Student: How does a small protein grip a surface where acidic and basic side chains are mixed with greasy patches and exposed backbone? The target is a putative acetyltransferase from Streptomyces, and the design is a 65-residue minibinder.

Target sequence: MTPVLHTERLTFRPYRPEDEDAFVGLLRDEEVCRWMGQERVPEADIRTLFRAILDDVYPQRLFDVWGLWQEDTFVGHAEVKKTGNVDGHELIAALAPPYWGRGLGTEVVRGLLRHAADNLGLKEAYGMVGADNAASLAMCRRLGFRHVRDVTGDDGTVTRLLVIPTTEPPANGDGTGTAGAAR

Starting binder: MEGYSPYVRKLSEKQLEIYLKILESSPTEEEAKERLFVKLSVFVVKEVAEILFEEVREILKKRRR

Folding the sequences together gives this model.
């Protein structure tokens, strides 16, 4: 069962039926679609996807997926799932544009990594980021993601596959140098 | 769309055309699959993506006849 998670500013909450319109608004947002490298699809398709989360994903425990909330305000979406892009799990996250540039993306990824390590027993996780998304790539580099390979789309766009350990290596050889580097 | 999975039968015409274009424009089956999976990963898990790839490929073959 997808658990509720908390970070400093966010609650990761499993979706409820009343969240459908917020989910649709996020995935149909033109800036979000462009940032994710996705063409905007019809609203009905997004509603079908949302209903599949409630009707199939949660009951069958297929993967973990959340709405992201700042108190009572919906701010984004997050999931951890096997996608077929790699032999492993991808972290997928999107924030509504008003919440960009506030360090929330970093906070989401750290929350997902903690969950992957503590609840899923994963040693590493993957991410897909458009090669032209400099802000996301810079964030991923600061978090410790490493480049694995590129996928060039039919339209010439390039998507970067990245990997990150879910936890920092044991501090065995550090002596005491890990103060402030908590991961 | 008789004989196809629920996943293909539920695709909108626009989604189906997007996926068909990816397969048509890709030089190899391996590249087609990789490109399709990148687009699908937001929506589906691996097992569904495999089903969709096979069925969209079959639809493309039938249209070329």
């Amino acid at each position: 069962m997808t658990p509720v998670l908390h970070t400093e500013r966010l609650t990761f909450r499993p979706y409820r039926p009343e969240d459908e319109d917020a989910f649709v608004g996020l995935l149909r947002d033109e800036e979000v679609c462009r940032w994710m490298g996705q063409e905007r699809v019809p609203e009905a398709d997004i509603r079908t996807l949302f209903r599949a989360i409630l009707d199939d994903v949660y009951p069958q425990r297929l993967f973990d997926v959340w709405g992201l909330w700042q108190e009572d305000t919906f701010v984004g979406h997050a999931e951890v799932k096997k996608t077929g892009n790699v032999d492993g799990h991808e972290l997928i996250a999107a924030l509504a544009p008003p919440y960009w540039g506030r360090g929330l993306g970093t906070e989401v990824v750290r929350g997902l990594l903690r969950h992957a390590a503590d609840n899923l027993g994963l040693k590493e996780a993957y991410g897909m980021v458009g090669a032209d998304n400099a802000a996301s790539l810079a964030m991923c580099r600061r978090l410790g993601f490493r480049h694995v390979r590129d996928v060039t789309g039919d339209d010439g766009t390039v998507t970067r596959l990245l990997v990150i350990p879910t936890t920092e290596p044991p501090a065995n050889g550090d002596g005491t140098g890990t103060a402030g580097a908590a991961r | 769309m008789e004989g196809y999975s629920p996943y293909v039968r539920k695709l909108s015409e626009k989604q189906l055309e997007i996926y068909l274009k990816i397969l048509e424009s890709s030089p190899t089956e391996e590249e087609a699959k990789e490109r399709l999976f990148v687009k699908l990963s937001v929506f589906v898990v691996k097992e569904v993506a495999e089903i969709l790839f096979e069925e969209v490929r079959e639809i493309l073959k039938k249209r070329r006849r």

Tutor: It has to cover nonpolar surface while finding partners for the polar groups it buries. The structures here are modeled, so every effect on binding is a prediction rather than a measurement. Each round makes substitutions in the best binder so far, the baseline, and is judged against it.

Student: What happens with K10E in helix 1 and S41G in the loop after helix 2?

Tutor: The pair is predicted to weaken binding, so the baseline stays. Binder Lys10 only grazes target Asp45, while binder Ser41 makes a backbone hydrogen bond to target Lys81 and rests against target Thr83. The variant cannot be placed reliably, so its contacts offer no explanation.

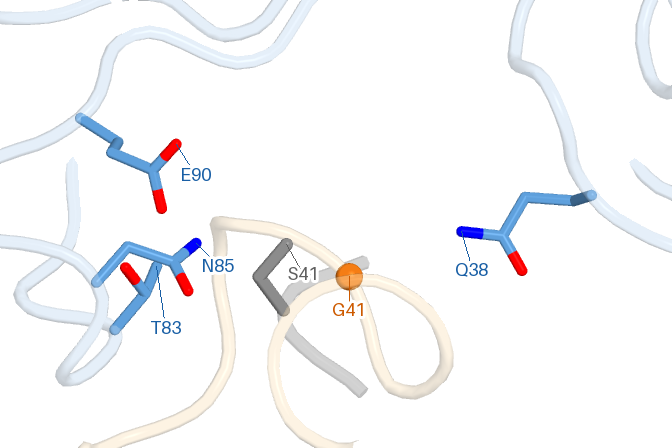
S41G overlaid on the earlier pose near target Gln38, Thr83 and Asn85, with the old side chain gray, the new residue orange and target residues blue. Each close-up shows one of several predicted models, with close polar atoms joined by dashes; a bond that most other predictions lack is treated as absent in the text.

Student: What about V8L in helix 1 and F37Y in helix 2?

Tutor: Predicted binding is essentially unchanged, and neither is kept. Binder position 8 has no consistent target contact as valine or leucine, and either ring at binder position 37 lies against target Gly84. Elsewhere, binder Phe43 loses touch with target Leu49.

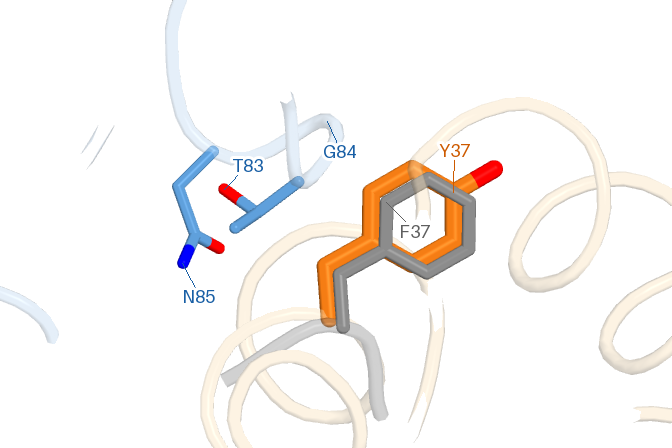
F37Y beside target Thr83, Gly84 and Asn85.

Student: And G3E, near the amino terminus, with K10E?

Tutor: That is expected to hurt, and both are dropped. Binder Gly3 has no regular partner and Lys10 hardly reaches the target, yet the variant has no dependable pose. Both rounds containing K10E fare worse, which casts suspicion on that charge reversal near target Asp45 without isolating it.

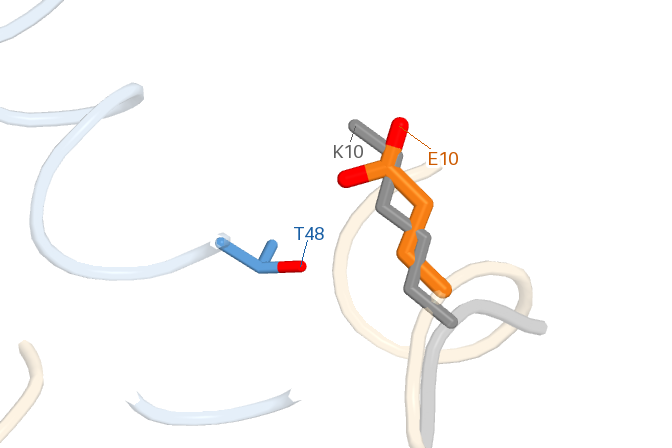
K10E near target Thr48.

Student: How do E34Q in helix 2 and K46R in helix 3 fare?

Tutor: They are predicted to impair binding, so the starting design stands. Binder Glu34 forms a salt bridge with target Arg149, and binder Lys46 pairs backbone to backbone with target Lys82. Neutral glutamine cannot keep a salt bridge, a plausible cost, but the variant's placement is uncertain and the arginine may contribute.

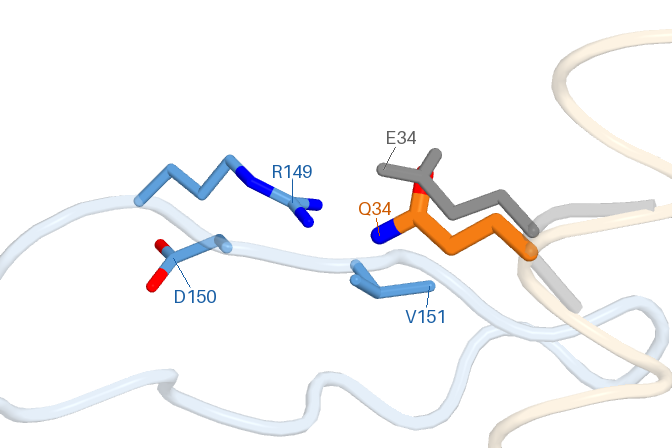
E34Q overlaid on the earlier pose, with target Arg149, Asp150 and Val151.

Student: What of the loop neighbors V42S and F43M?

Tutor: This round is predicted to diminish binding and is set aside. Binder Val42 nestles against target Met36 and Gln38, and binder Phe43 against target Leu49. A small polar serine and a flexible methionine may cover that surface less well, though there is no trustworthy new pose to check.

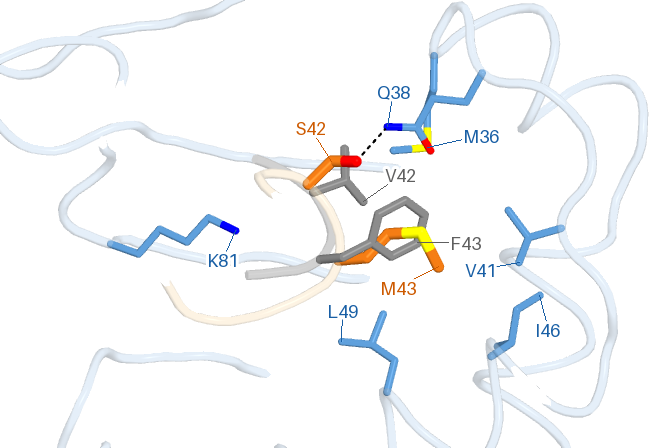
V42S and F43M among target Met36, Gln38, Val41, Ile46 and Leu49.

Student: Suppose the substitutions are Q15F in helix 1 and V45Y just before helix 3.

Tutor: Together they are predicted to strengthen binding greatly, giving a new baseline. Binder Val45 touches only target Phe63, whereas tyrosine also reaches target Leu49 and Val57. Binder Phe15 keeps glutamine's contact with target Val41 but loses target Asp45. The whole binder shifts: its Ser5 gains a hydrogen bond to target Asp56, its Tyr7 meets target Thr48 and Arg51, and its Ser12 loses a hydrogen bond to target Asp45. Broader nonpolar burial may help, but the credit belongs to the pair.

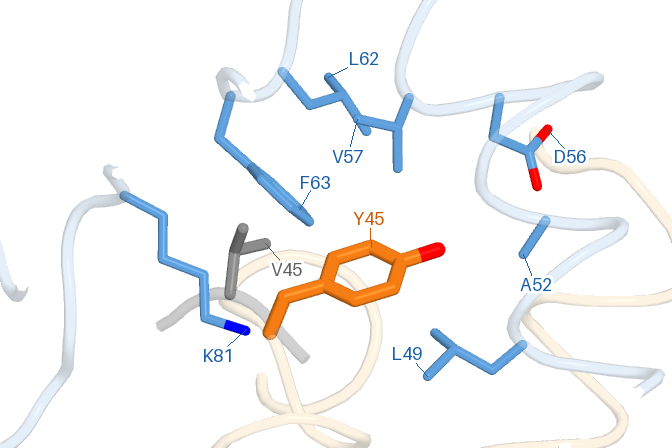
V45Y facing target Leu49, Val57 and Phe63.

Student: What does F37Y do alongside K39E, also in helix 2?

Tutor: The combination is expected to hurt badly and is discarded. Binder Phe37 lies on target Gly84 and Asn85, and binder Lys39 forms a salt bridge with target Asp154. No reliable pose emerges for the variant. Since F37Y appears tolerated on the earlier baseline, the likelier problem is turning that bridge into a meeting of two acids.

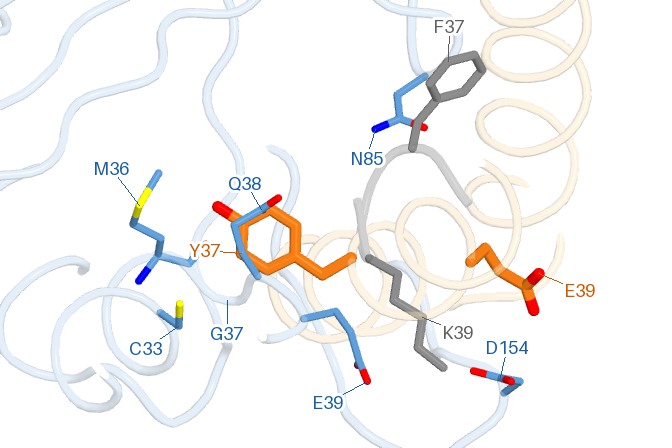
K39E and F37Y overlaid on the earlier pose, with target Gln38, Glu39, Asn85 and Asp154.

Student: How about Y7H in helix 1 with F43Y?

Tutor: These are predicted to improve binding, and both join the baseline. Binder His7 gives up tyrosine's contact with target Thr48, stays against target Arg51, Ala52 and Asp55, and adds a hydrogen bond to that aspartate. Binder Tyr43 covers target Val41, Ile46 and Leu49, as phenylalanine does. The new hydrogen bond is a possible reason, although the two effects cannot be separated.

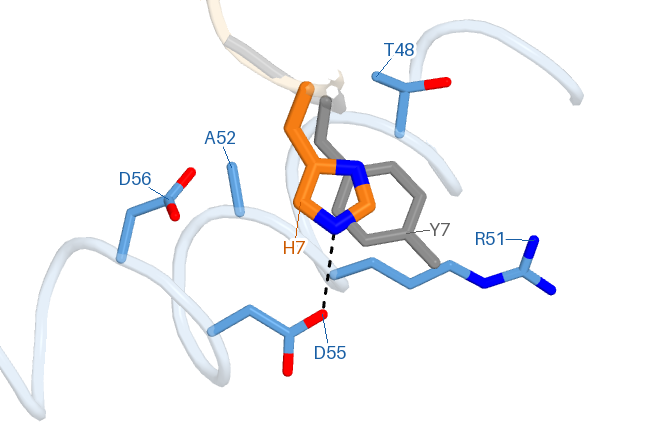
Y7H beside target Thr48, Arg51, Ala52 and Asp55.

Student: And R35T in helix 2 with E47W in helix 3?

Tutor: They are predicted to weaken binding sharply, so neither is retained. Binder Arg35 hydrogen-bonds to the backbone of target Thr152, and threonine loses that bond. Binder Glu47 touches only target Leu62, while tryptophan adds target Leu49, Ala52, Val57 and Phe63. But the pose shifts, and binder Val38 loses contacts with target Gln38 and Met128. More packing in one place evidently need not make a better interface.

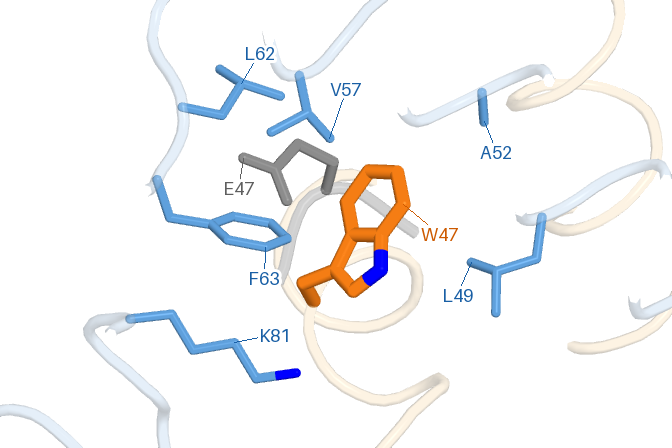
E47W with the old binder overlaid on the new pose, near target Leu49, Val57, Leu62 and Phe63.

Student: What comes of S41G with Y45I?

Tutor: This pair is predicted to boost binding and is carried forward. Binder Gly41 keeps the backbone bond to target Lys81 but loses serine's bonds to target Gln38. Binder Ile45 retains only target Phe63, and binder Phe15 leaves target Val41. Meanwhile, binder Gly3 gains a backbone hydrogen bond to target Gln60, and binder Tyr4 settles against target Asp56 and Gln60. The local losses do not explain the gain; perhaps a more flexible, less bulky loop lets the binder seat differently. S41G fares worse with K10E on the starting design, so context matters.

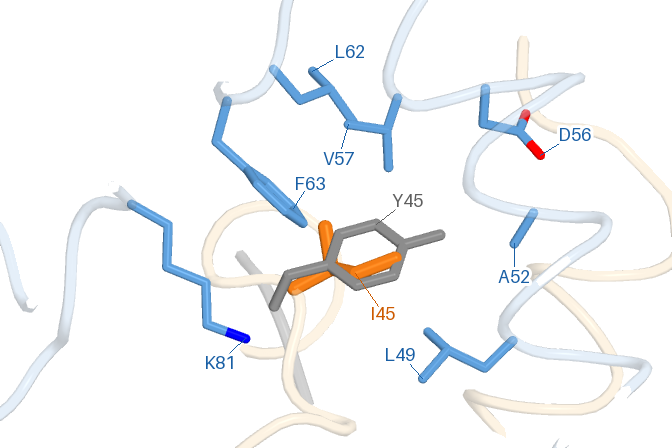
Y45I near target Leu49, Val57 and Phe63.

Student: What if the binder takes E34D and I45R?

Tutor: That is predicted to impair binding severely, and the baseline holds. Binder Asp34 preserves the bridge to target Arg149 and adds hydrogen bonds to target Asn85. Binder Arg45 still touches target Phe63 and gains a salt bridge with target Glu79, but sits close to positive target Lys81. Repulsion and the cost of burying a charge may outweigh the new bonds, though the shorter acid could also matter.

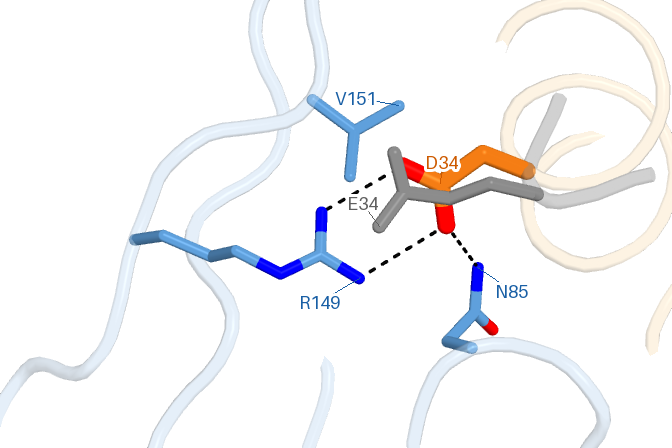
E34D with target Asn85, Arg149 and Val151.

Student: How do R35Q and K39A compare?

Tutor: They are expected to hurt considerably and are not adopted. Binder Gln35 keeps the bond to target Thr152 but no longer reaches target Asp154, and binder Ala39 loses the salt bridge to that same aspartate. Removing two positive charges beside an acidic loop is the likely cost.

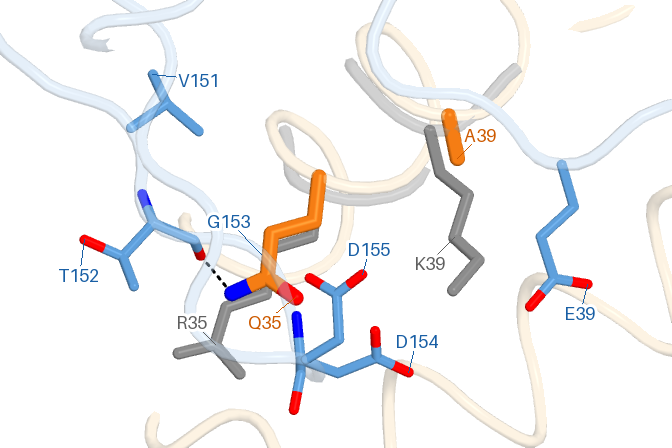
R35Q and K39A near target Thr152, Gly153, Asp154 and Asp155.

Student: What about H7D and V8T?

Tutor: The pair is predicted to diminish binding markedly, leaving the baseline in place. Binder Asp7 replaces histidine's hydrogen bond to target Asp55 with a nearby like charge. Binder Thr8 hydrogen-bonds to target Asp56, which valine simply touches. Repulsion between the acids plausibly outweighs that bond.

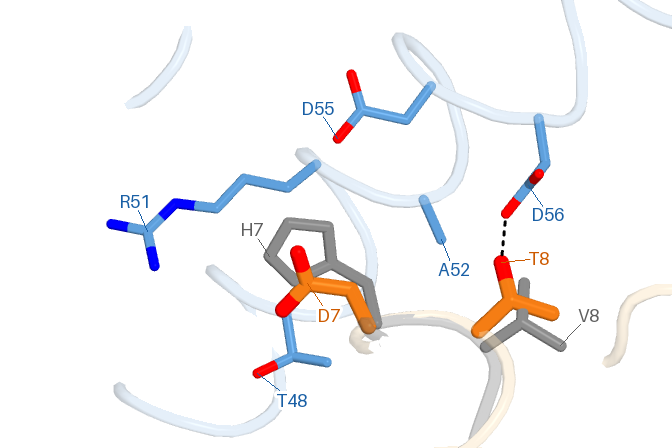
H7D and V8T beside target Arg51, Asp55 and Asp56.

Student: And I22E in helix 1 with R35A?

Tutor: These are predicted to weaken binding greatly, so both are left behind. Binder Ile22 rests against target Asp154, and glutamate puts a negative charge there. Binder Ala35 keeps none of arginine's steady contacts with target Thr152, Gly153 and Asp154. Either change could spoil the match to this acidic loop.

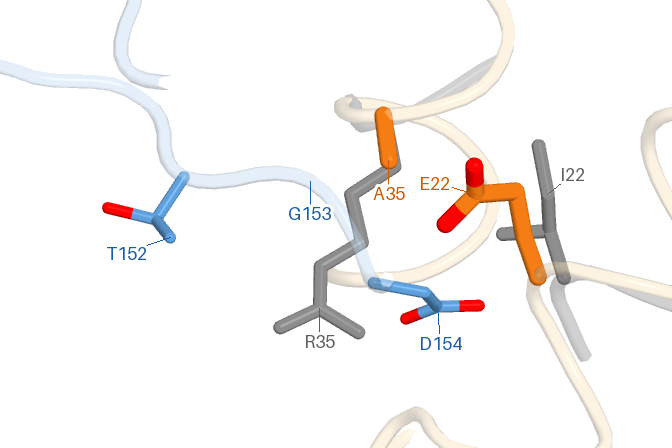
R35A and I22E near target Thr152, Gly153 and Asp154.

Student: What follows from Y4L, near the amino terminus, and V42P?

Tutor: They are predicted to impair binding substantially and are not kept. Binder Leu4 only brushes target Asp56 and Gln60, where tyrosine sits snugly. Binder Pro42 still touches target Met36 and Gln38, but loses valine's contact with target His77 and its backbone bonds to target Gln38 and Lys81. Proline lacks an amide hydrogen and restricts the backbone, which may account for those lost bonds.

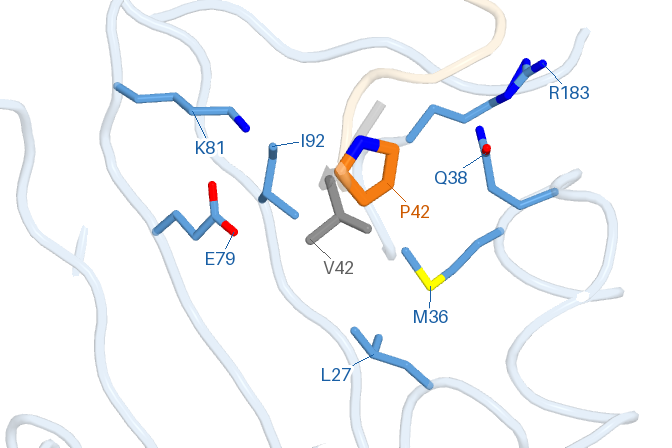
V42P among target Met36, Gln38, Glu79 and Lys81.

Student: Which design is best overall?

Tutor: The one carrying Y7H, Q15F, S41G, F43Y and V45I, which together are predicted to improve binding greatly over the start.

Its sequence: MEGYSPHVRKLSEKFLEIYLKILESSPTEEEAKERLFVKLGVYVIKEVAEILFEEVREILKKRRR

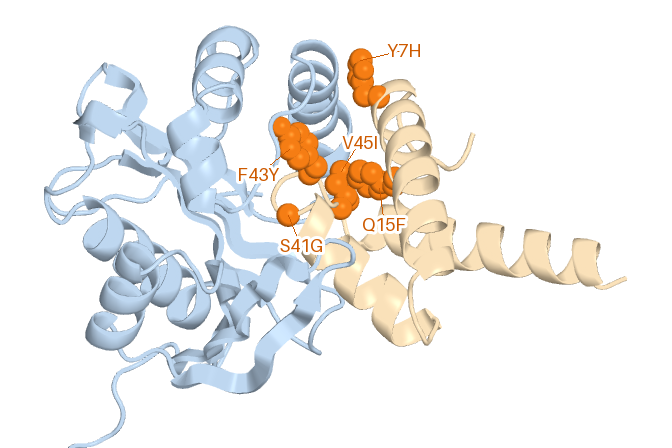
The final complex, with the target pale blue, the binder pale orange and side chains that differ from the start as orange spheres.

Student: So what does this target want from a binder?

Tutor: Substitutions come in pairs here, so preferences at single positions are inferences. The predictions favor an uncharged central binder loop: valine at 42 against target Met36 and His77, an aromatic ring at 43 over target Val41, Ile46 and Leu49, and a hydrophobic side chain at 45 on target Phe63. That loop's backbone, including Gly41, should stay free to bond with target Lys81 and Gln38.

Around it, they favor binder Tyr4 against target Asp56 and Gln60, a hydrogen-bonding His7 facing target Asp55, Glu34 paired with target Arg149, and positive Arg35 and Lys39 beside target Asp154. They disfavor acids at binder positions 7, 22, 39 and probably 10, serine or proline at 42, arginine at 45, and added bulk at 47 when it comes with the loss of binder Arg35.